# Nanobody recognition of a helix and strand on an archaeal HMA domain

The target was an HMA (heavy-metal-associated) domain-containing protein from the Sulfolobaceae, possibly a single domain of the full protein. The nanobody's site spanned one face of a helix, a neighbouring strand and nearby loops.

Target sequence: MQEISFKVSGIYCENCVRKVYKALSTLKGVTDIQIIPNFNEEYAEVRLKCERKIPKEEIEDVISEVSQETPYHEYKVIWVKRRLLFS

Starting nanobody: QVQLVESGGGLVQAGGSLRLSCAASGSIYVLPYMGWYRQAPGKQRELVAAIDLLGSTDYADSVKGRFTISRGNAKNTVYLQMNSLSVEDTAVYYCAARSTGNLDETLRDVKYDYWGQGTQVTVSS

This is the structural model for those sequences.
């Protein structure tokens, strides 16, 4: 079981969270998705549990795709060095 | 820790309506699955309605067409609108939530890890 954590920028409402959650659910092997939104700072912290090591590019691709499909929204993955609220 | 708090229960005459509310407190996570269960005296707890984060729903056959589950605007809030109530709907109603998962599960098969204390609904004839 692998875990990976990151932020997604551009998250300022519940609809943003729903779209990102759906996009992440399409990643093969993901068993658990946890999202902590921070609407005031316009980002969300994400933790995935997965049966495989997911390449970072694959995560970036699904977020970019949902960003392109969502008018007036720009979602980007932010890879962080610091511990997120999950840790 | 997630704490689920139900409200809106009470006494109502047959044919009447009630709206139950459930809100999660203490949770910083978005909850992907929430639902309502009920338990009448001497019976096993049974699913009434379930909803996922995307708004997909499922209902017990006995309440379909009469009850509606919906998500609220506030994070991790759900409602159960109960119309055309009958004596057979008398039970303690429990809110339930699952703290994690993905959105590929069949709603009837979701296993819940948090439960509210319940709210009594009593339908008089």
């Amino acid at each position: 079981m692998q875990e990976i954590s990151f932020k997604v920028s551009g998250i300022y409402c519940e609809n943003c969270v729903r779209k990102v959650y759906k996009a992440l659910s399409t990643l093969k092997g993901v068993t658990d998705i946890q999202i902590i939104p921070n609407f005031n700072e316009e980002y969300a912290e994400v933790r995935l549990k997965c049966e495989r090591k997911i390449p970072k590019e694959e995560i970036e691709d699904v977020i970019s795709e949902v960003s392109q499909e969502t008018p007036y929204h720009e979602y980007k993955v932010i890879w962080v060095k610091r511990r997120l609220l999950f840790s | 820790q997630v704490q689920l708090v139900e409200s809106g229960g009470g006494l109502v005459q047959a044919g009447g309506s009630l709206r139950l509310s459930c809100a999660a407190s203490g949770s910083i996570y978005v909850l992907p699955y929430m639902g309502w269960y009920r338990q009448a005296p001497g019976k096993q707890r049974e699913l009434v309605a379930a909803i996922d984060l995307l708004g997909s729903t499922d209902y017990a056959d006995s309440v379909k067409g009469r009850f509606t589950i919906s998500r609220g605007n506030a994070k991790n809030t759900v409602y159960l609108q109960m119309n055309s109530l009958s004596v057979e709907d008398t039970a303690v109603y429990y809110c339930a939530a699952r703290s994690t998962g993905n959105l590929d599960e069949t709603l009837r098969d979701v296993k819940y890890d948090y439960w509210g204390q319940g709210t009594q609904v009593t339908v008089s004839s």

All structures and effects on binding described here were computed, not measured. Residues are numbered sequentially along each chain rather than by an antibody scheme.

In the starting model, CDR1 lay along target Q34 to P37 and reached the helix at V17 and Y21. CDR2 rested on target R18, Y21 and K22, while CDR3 met target V30, D32, I33 and Y21. Each mutant was made from, and compared with, the best design so far, called the working design.

## CDR2, CDR3 and the surroundings of target Y21

The first mutant combined L53S in CDR2 with T100F in CDR3 and ranked far lower. Binder L53 had rested against target R18 and Y21, and binder T100 had hydrogen-bonded to target D32 and the I33 backbone. The mutant could not be placed reliably, and the effects of the two edits could not be separated.

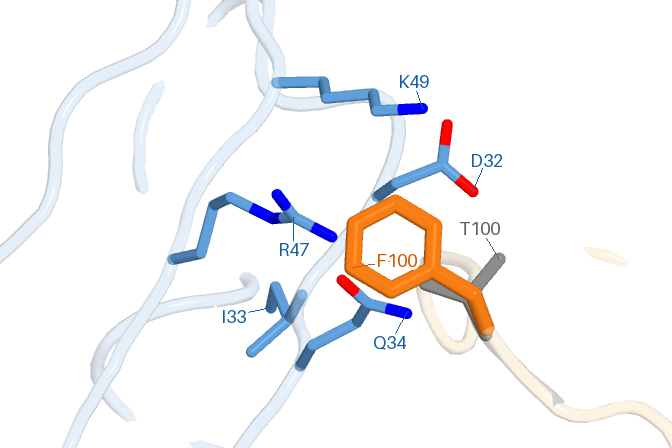
T100F laid onto the earlier pose, with the old side chain in gray, the new one in orange and target residues, including D32, I33 and Q34, in blue. These views use one predicted model apiece and draw its polar contacts as dashes; the description keeps to bonds found in a majority of the models.

N102W in CDR3 was predicted to be severely damaging. The asparagine had hydrogen-bonded to the backbone of target V30. No dependable pose emerged, but a bulky indole probably could not replace a small amide so close to the target's main chain.

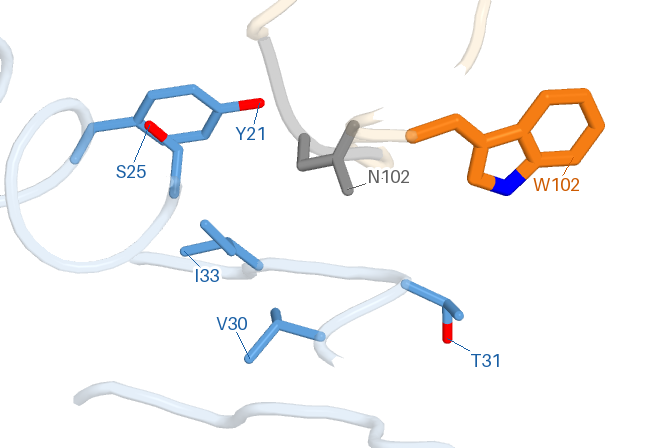
N102W beside target Y21, S25, V30, T31 and I33.

With S56G in CDR2, the modelled interaction got weaker. The serine had no consistent target contact and the mutant's placement was uncertain, so contacts did not explain the result.

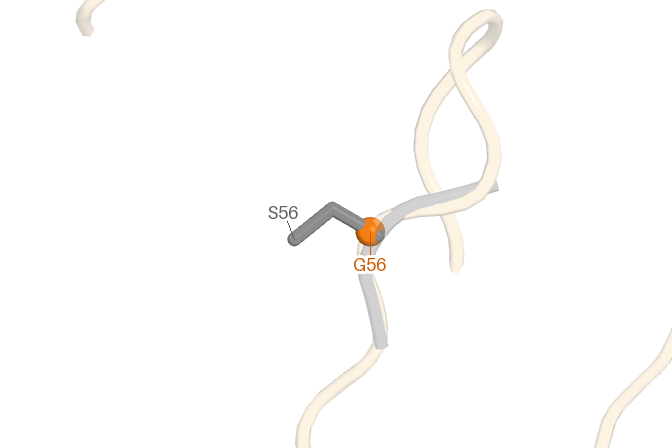
S56G laid onto the earlier pose, with no target residue near enough to draw.

P32S in CDR1 was predicted to destabilize the complex greatly. The proline had lain against target Y21, and the mutant had no trustworthy pose. Serine may have given up both nonpolar contact with that ring and a restraint on the loop.

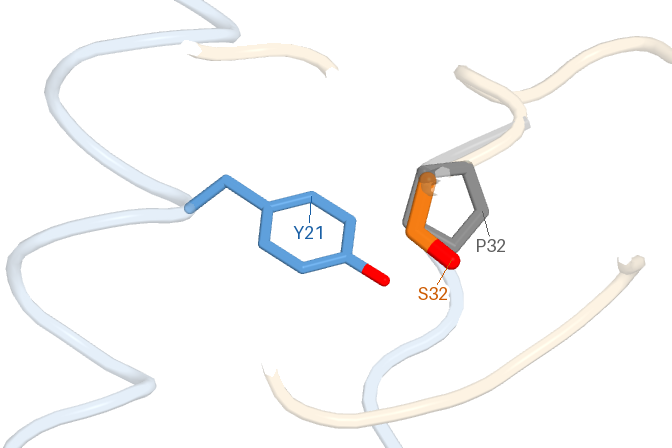
P32S laid onto the earlier pose, next to target Y21.

G101A in CDR3 ranked higher and became the working design. Alanine kept the main-chain hydrogen bond with target I33 and lay against target Y21, although the glycine's hydrogen bonds to Y21 and D32 disappeared. Elsewhere, binder V30 gained contact with target I35, and binder T100 a hydrogen bond to target Q34. Binder L103 left target Y21, and binder D104 approached the like-charged target E51. The benefit may have come from the added methyl group or from this wider adjustment.

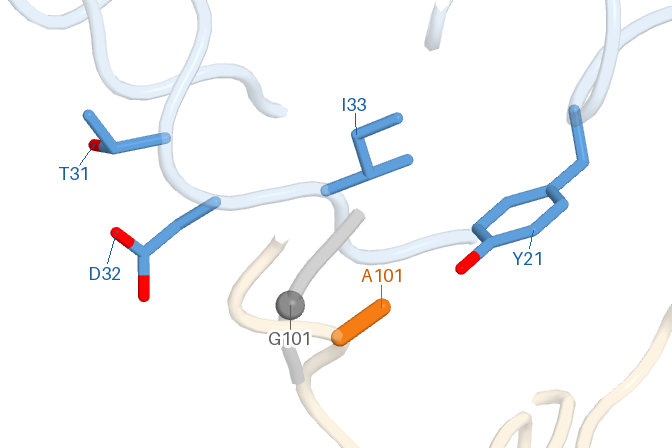
G101A with target Y21, T31, D32 and I33.

L53I made the modelled interaction much weaker. Leucine had contacted target R18 and Y21, whereas the isoleucine mutant could not be positioned with confidence. Because the two residues are equal in size, shape appeared to matter here as well as hydrophobicity.

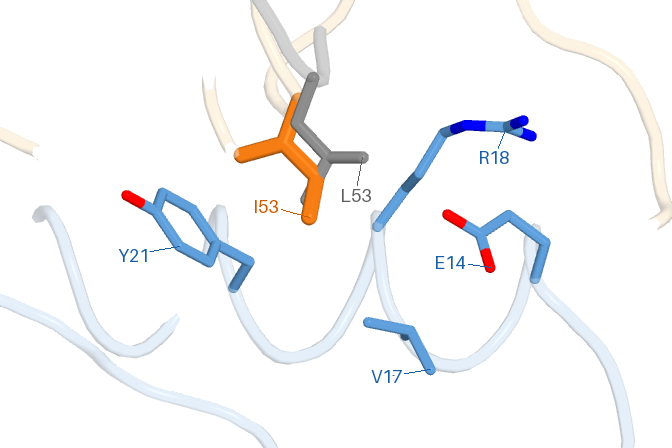
L53I facing target E14, V17, R18 and Y21.

## CDR1 along the target strand

Y29W ranked far below the working design. Tyrosine had covered target Q34 and I36. The larger ring system may have fitted this stretch poorly, though there was no reliable pose to show it.

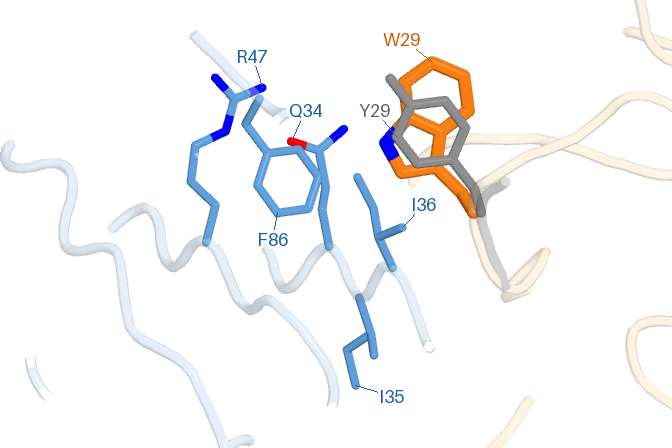
Y29W near target Q34, I35, I36, R47 and F86.

V30Y was predicted to be damaging. Like valine, tyrosine touched target V17 and P37 and paired with the I35 backbone. It also reached and hydrogen-bonded to target E14, but no longer packed against I35. The new polar contact apparently did not make up for valine's compact fit between helix and strand.

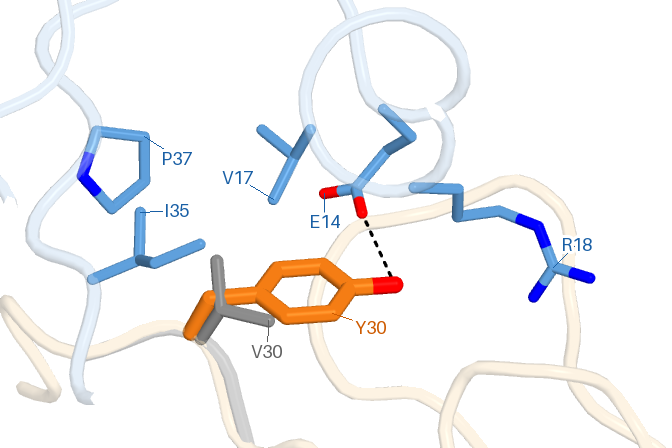
Binder V30Y among target E14, V17, R18, I35 and P37.

The I28E mutant ranked lower. Isoleucine had leaned on target I36, while glutamate only grazed I35, I36 and P37, suggesting that a charge suited this nonpolar patch poorly. Binder V30 also lost its packing with target I35, and CDR3 contacts shifted, with losses at T100 and gains at A101 and L103.

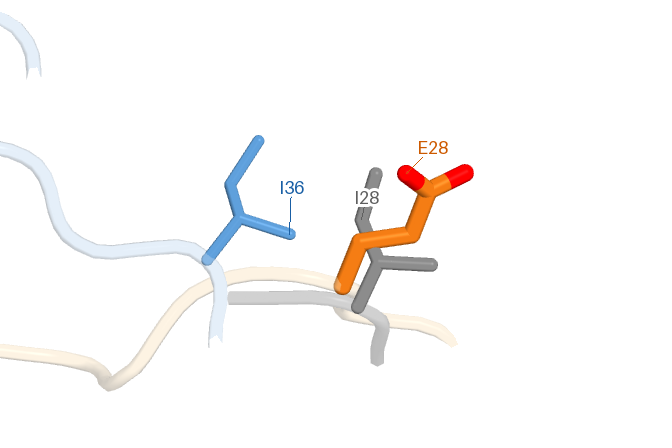
I28E beside target I36.

At the same position, I28W was predicted to be strongly destabilizing. No credible pose replaced the one in which isoleucine met target I36. Together with the glutamate result, this suggested a preference for a moderately sized aliphatic side chain.

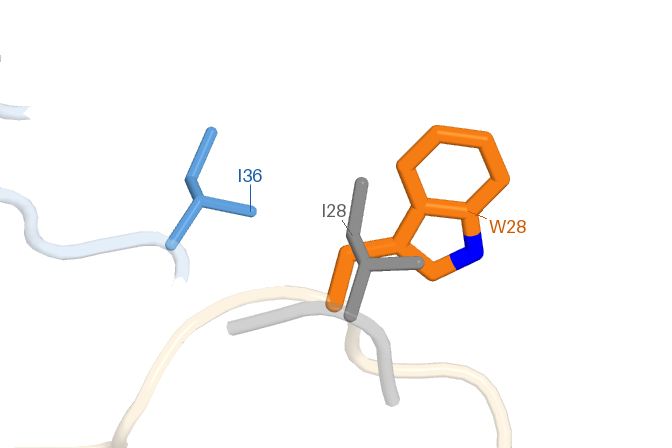
I28W beside target I36.

Pairing V30W with S99Q in CDR3 weakened the modelled interaction greatly. Binder V30 had sat among target V17, I35 and P37, and binder S99 had hydrogen-bonded to target Q34. Both edits added bulk, but the mutant's placement was unresolved and neither could be singled out.

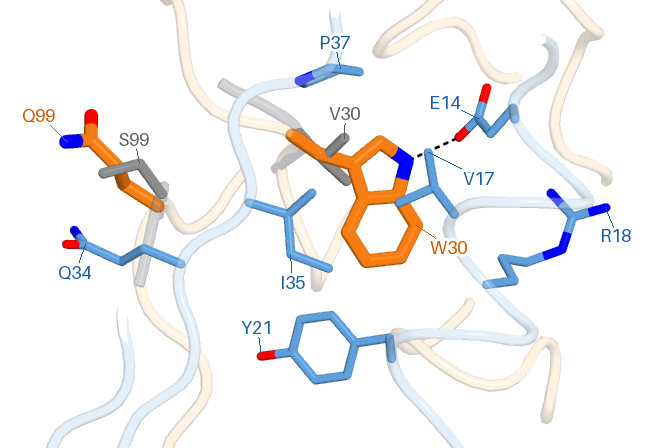
Binder V30W and S99Q with target residues including V17, Q34, I35 and P37.

Y29T together with L54I in CDR2 ranked far lower. The original tyrosine had contacted target Q34 and I36, and the leucine target Y21 and K22. No reliable complex was obtained; the lost ring, the altered branching or both could have been responsible.

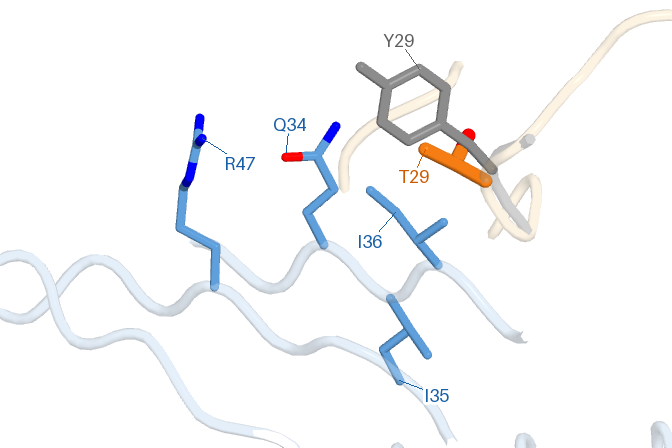
Y29T near target Q34, I35, I36 and R47.

Y29F was predicted to destabilize the complex. Phenylalanine lay on target Q34 and I36 as tyrosine had, so the contacts offered no explanation for the cost of removing the hydroxyl.

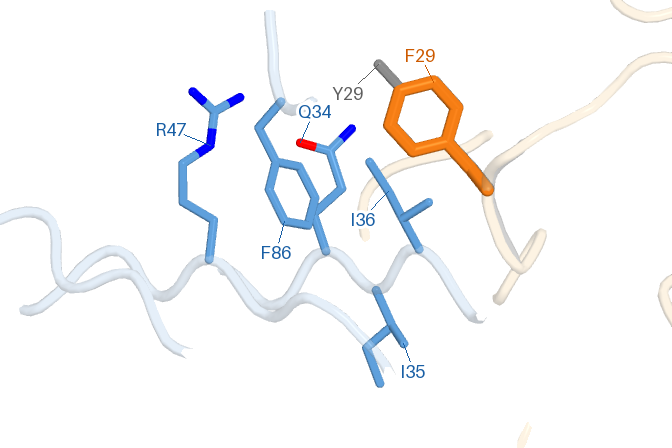
Y29F with target Q34, I35, I36, R47 and F86.

## CDR3 at the loop between helix and strand

L103P made the modelled interaction much stronger and joined G101A in the working design. Proline retained the leucine's contacts with target S25, V30 and I33, while the main-chain hydrogen bond with target T31 was lost. Binder N102 settled against T31, and binder D104 was no longer close to target E51. Binder T100 gave up its packing with target D32 and its hydrogen bond to Q34. Proline restricts the backbone, so it may have held CDR3 in a favorable shape, with reduced charge repulsion possibly contributing.

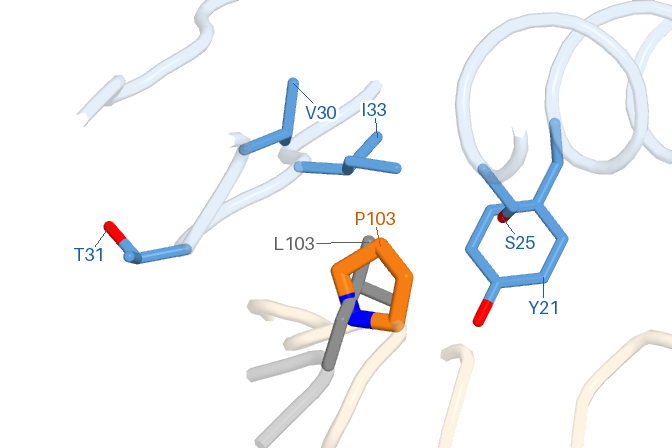
L103P among target Y21, S25, V30, T31 and I33.

The reversion A101G, combined with D104R, was predicted to be advantageous, and both edits were carried forward. Glycine kept the backbone bond with target I33 but lost alanine's contact with Y21. The aspartate had lacked a steady partner, and arginine only brushed target G29 and V30. Binder N102 gained a hydrogen bond to the target T31 backbone, while binder Y29 lost contact with target Q34. Charge reversal or restored backbone freedom might have helped, but neither edit was tested alone.

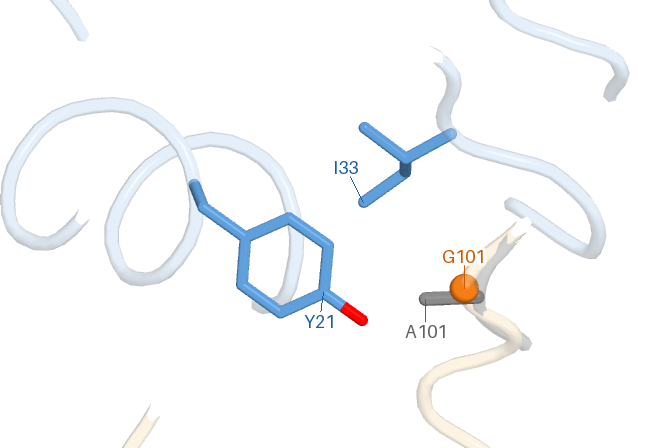
A101G beside target Y21 and I33.

## The helix face and the adjoining strand

L53F with S99G was predicted to be highly damaging. Phenylalanine preserved the leucine's contacts with target R18 and Y21 and extended to E14 and V17. Glycine lost the serine's hydrogen bond to target Q34 and scarcely met the strand. Binder V30 lost target V17, and framework residue K75 of the binder lost target E14. The ring may have displaced these neighbours, although the missing serine could also have accounted for the decline.

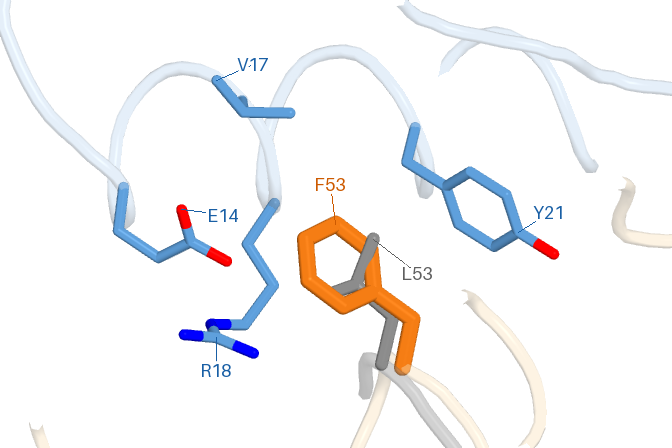
L53F facing target E14, V17, R18 and Y21.

Y29F, repeated in the updated working design, was predicted to be tolerated, ranking about the same, and was not retained. Tyrosine now contacted target I36 and F86; phenylalanine kept these and added Q34. Any value of the hydroxyl therefore seemed to depend on the rest of the binder.

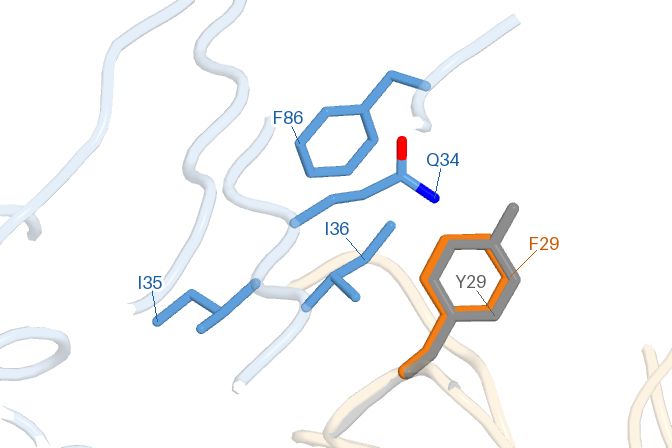
Y29F with target Q34, I35, I36 and F86.

L53S on its own ranked far lower. The leucine's packing with target R18 and Y21 and its backbone hydrogen bond to R18 vanished, as did the contact between binder K75 and target E14. Serine instead hydrogen-bonded to the target P37 backbone, suggesting that the binder shifted without leucine against the helix.

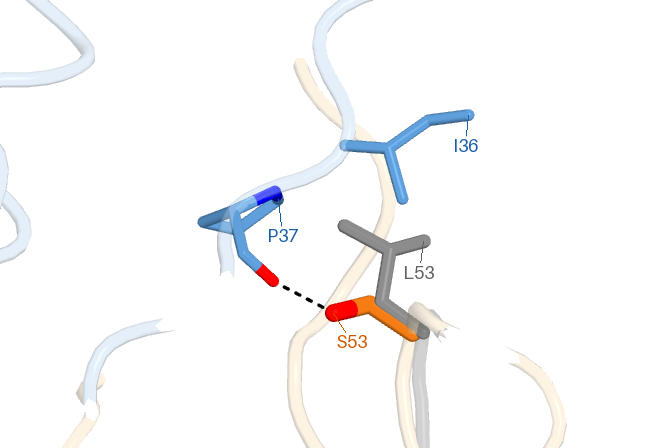
L53S near target I36 and P37, with the old binder laid onto the new pose.

## The interface as a whole

The best design carried L103P and D104R, with position 101 restored to glycine. It ranked far higher than the starting nanobody, and its interface was predicted with confidence.

Final nanobody: QVQLVESGGGLVQAGGSLRLSCAASGSIYVLPYMGWYRQAPGKQRELVAAIDLLGSTDYADSVKGRFTISRGNAKNTVYLQMNSLSVEDTAVYYCAARSTGNPRETLRDVKYDYWGQGTQVTVSS

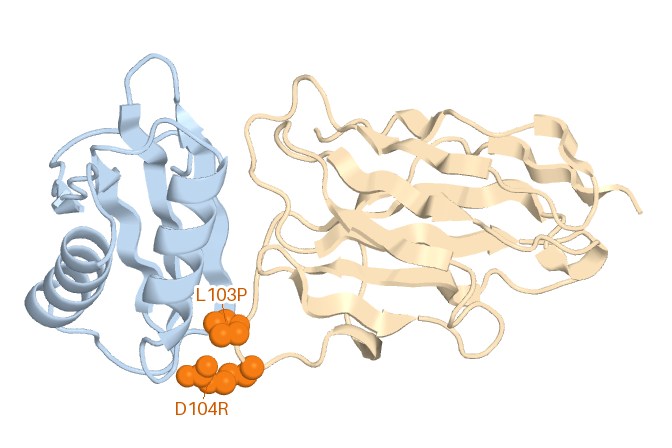
The final complex, with the target in pale blue, the binder in pale orange and the side chains changed by L103P and D104R as orange spheres.

The predictions favored a binder that paired its backbone with the target strand, through binder V30 to target I35 and binder G101 to target I33, and surrounded these bonds with closely fitting nonpolar side chains. In CDR1, this meant isoleucine at 28 and tyrosine at 29 over target I36, compact valine at 30, and proline at 32 against target Y21. Phenylalanine matched tyrosine at 29 only in the later background. In CDR2, leucines at 53 and 54 covered the helix, with the evidence much firmer for 53.

In CDR3, the models favored proline at 103 against target S25, V30 and I33, and a small residue at 101. Polar S99, T100 and N102 were retained beside target Q34 and T31, and arginine at 104 was supported only in combination with G101. The changes predicted to be worth avoiding were tryptophan at binder positions 28, 29 or 102, aromatic bulk at 30, negative charge at 28, serine at 32, glycine at 56, and a smaller or differently branched residue at 53.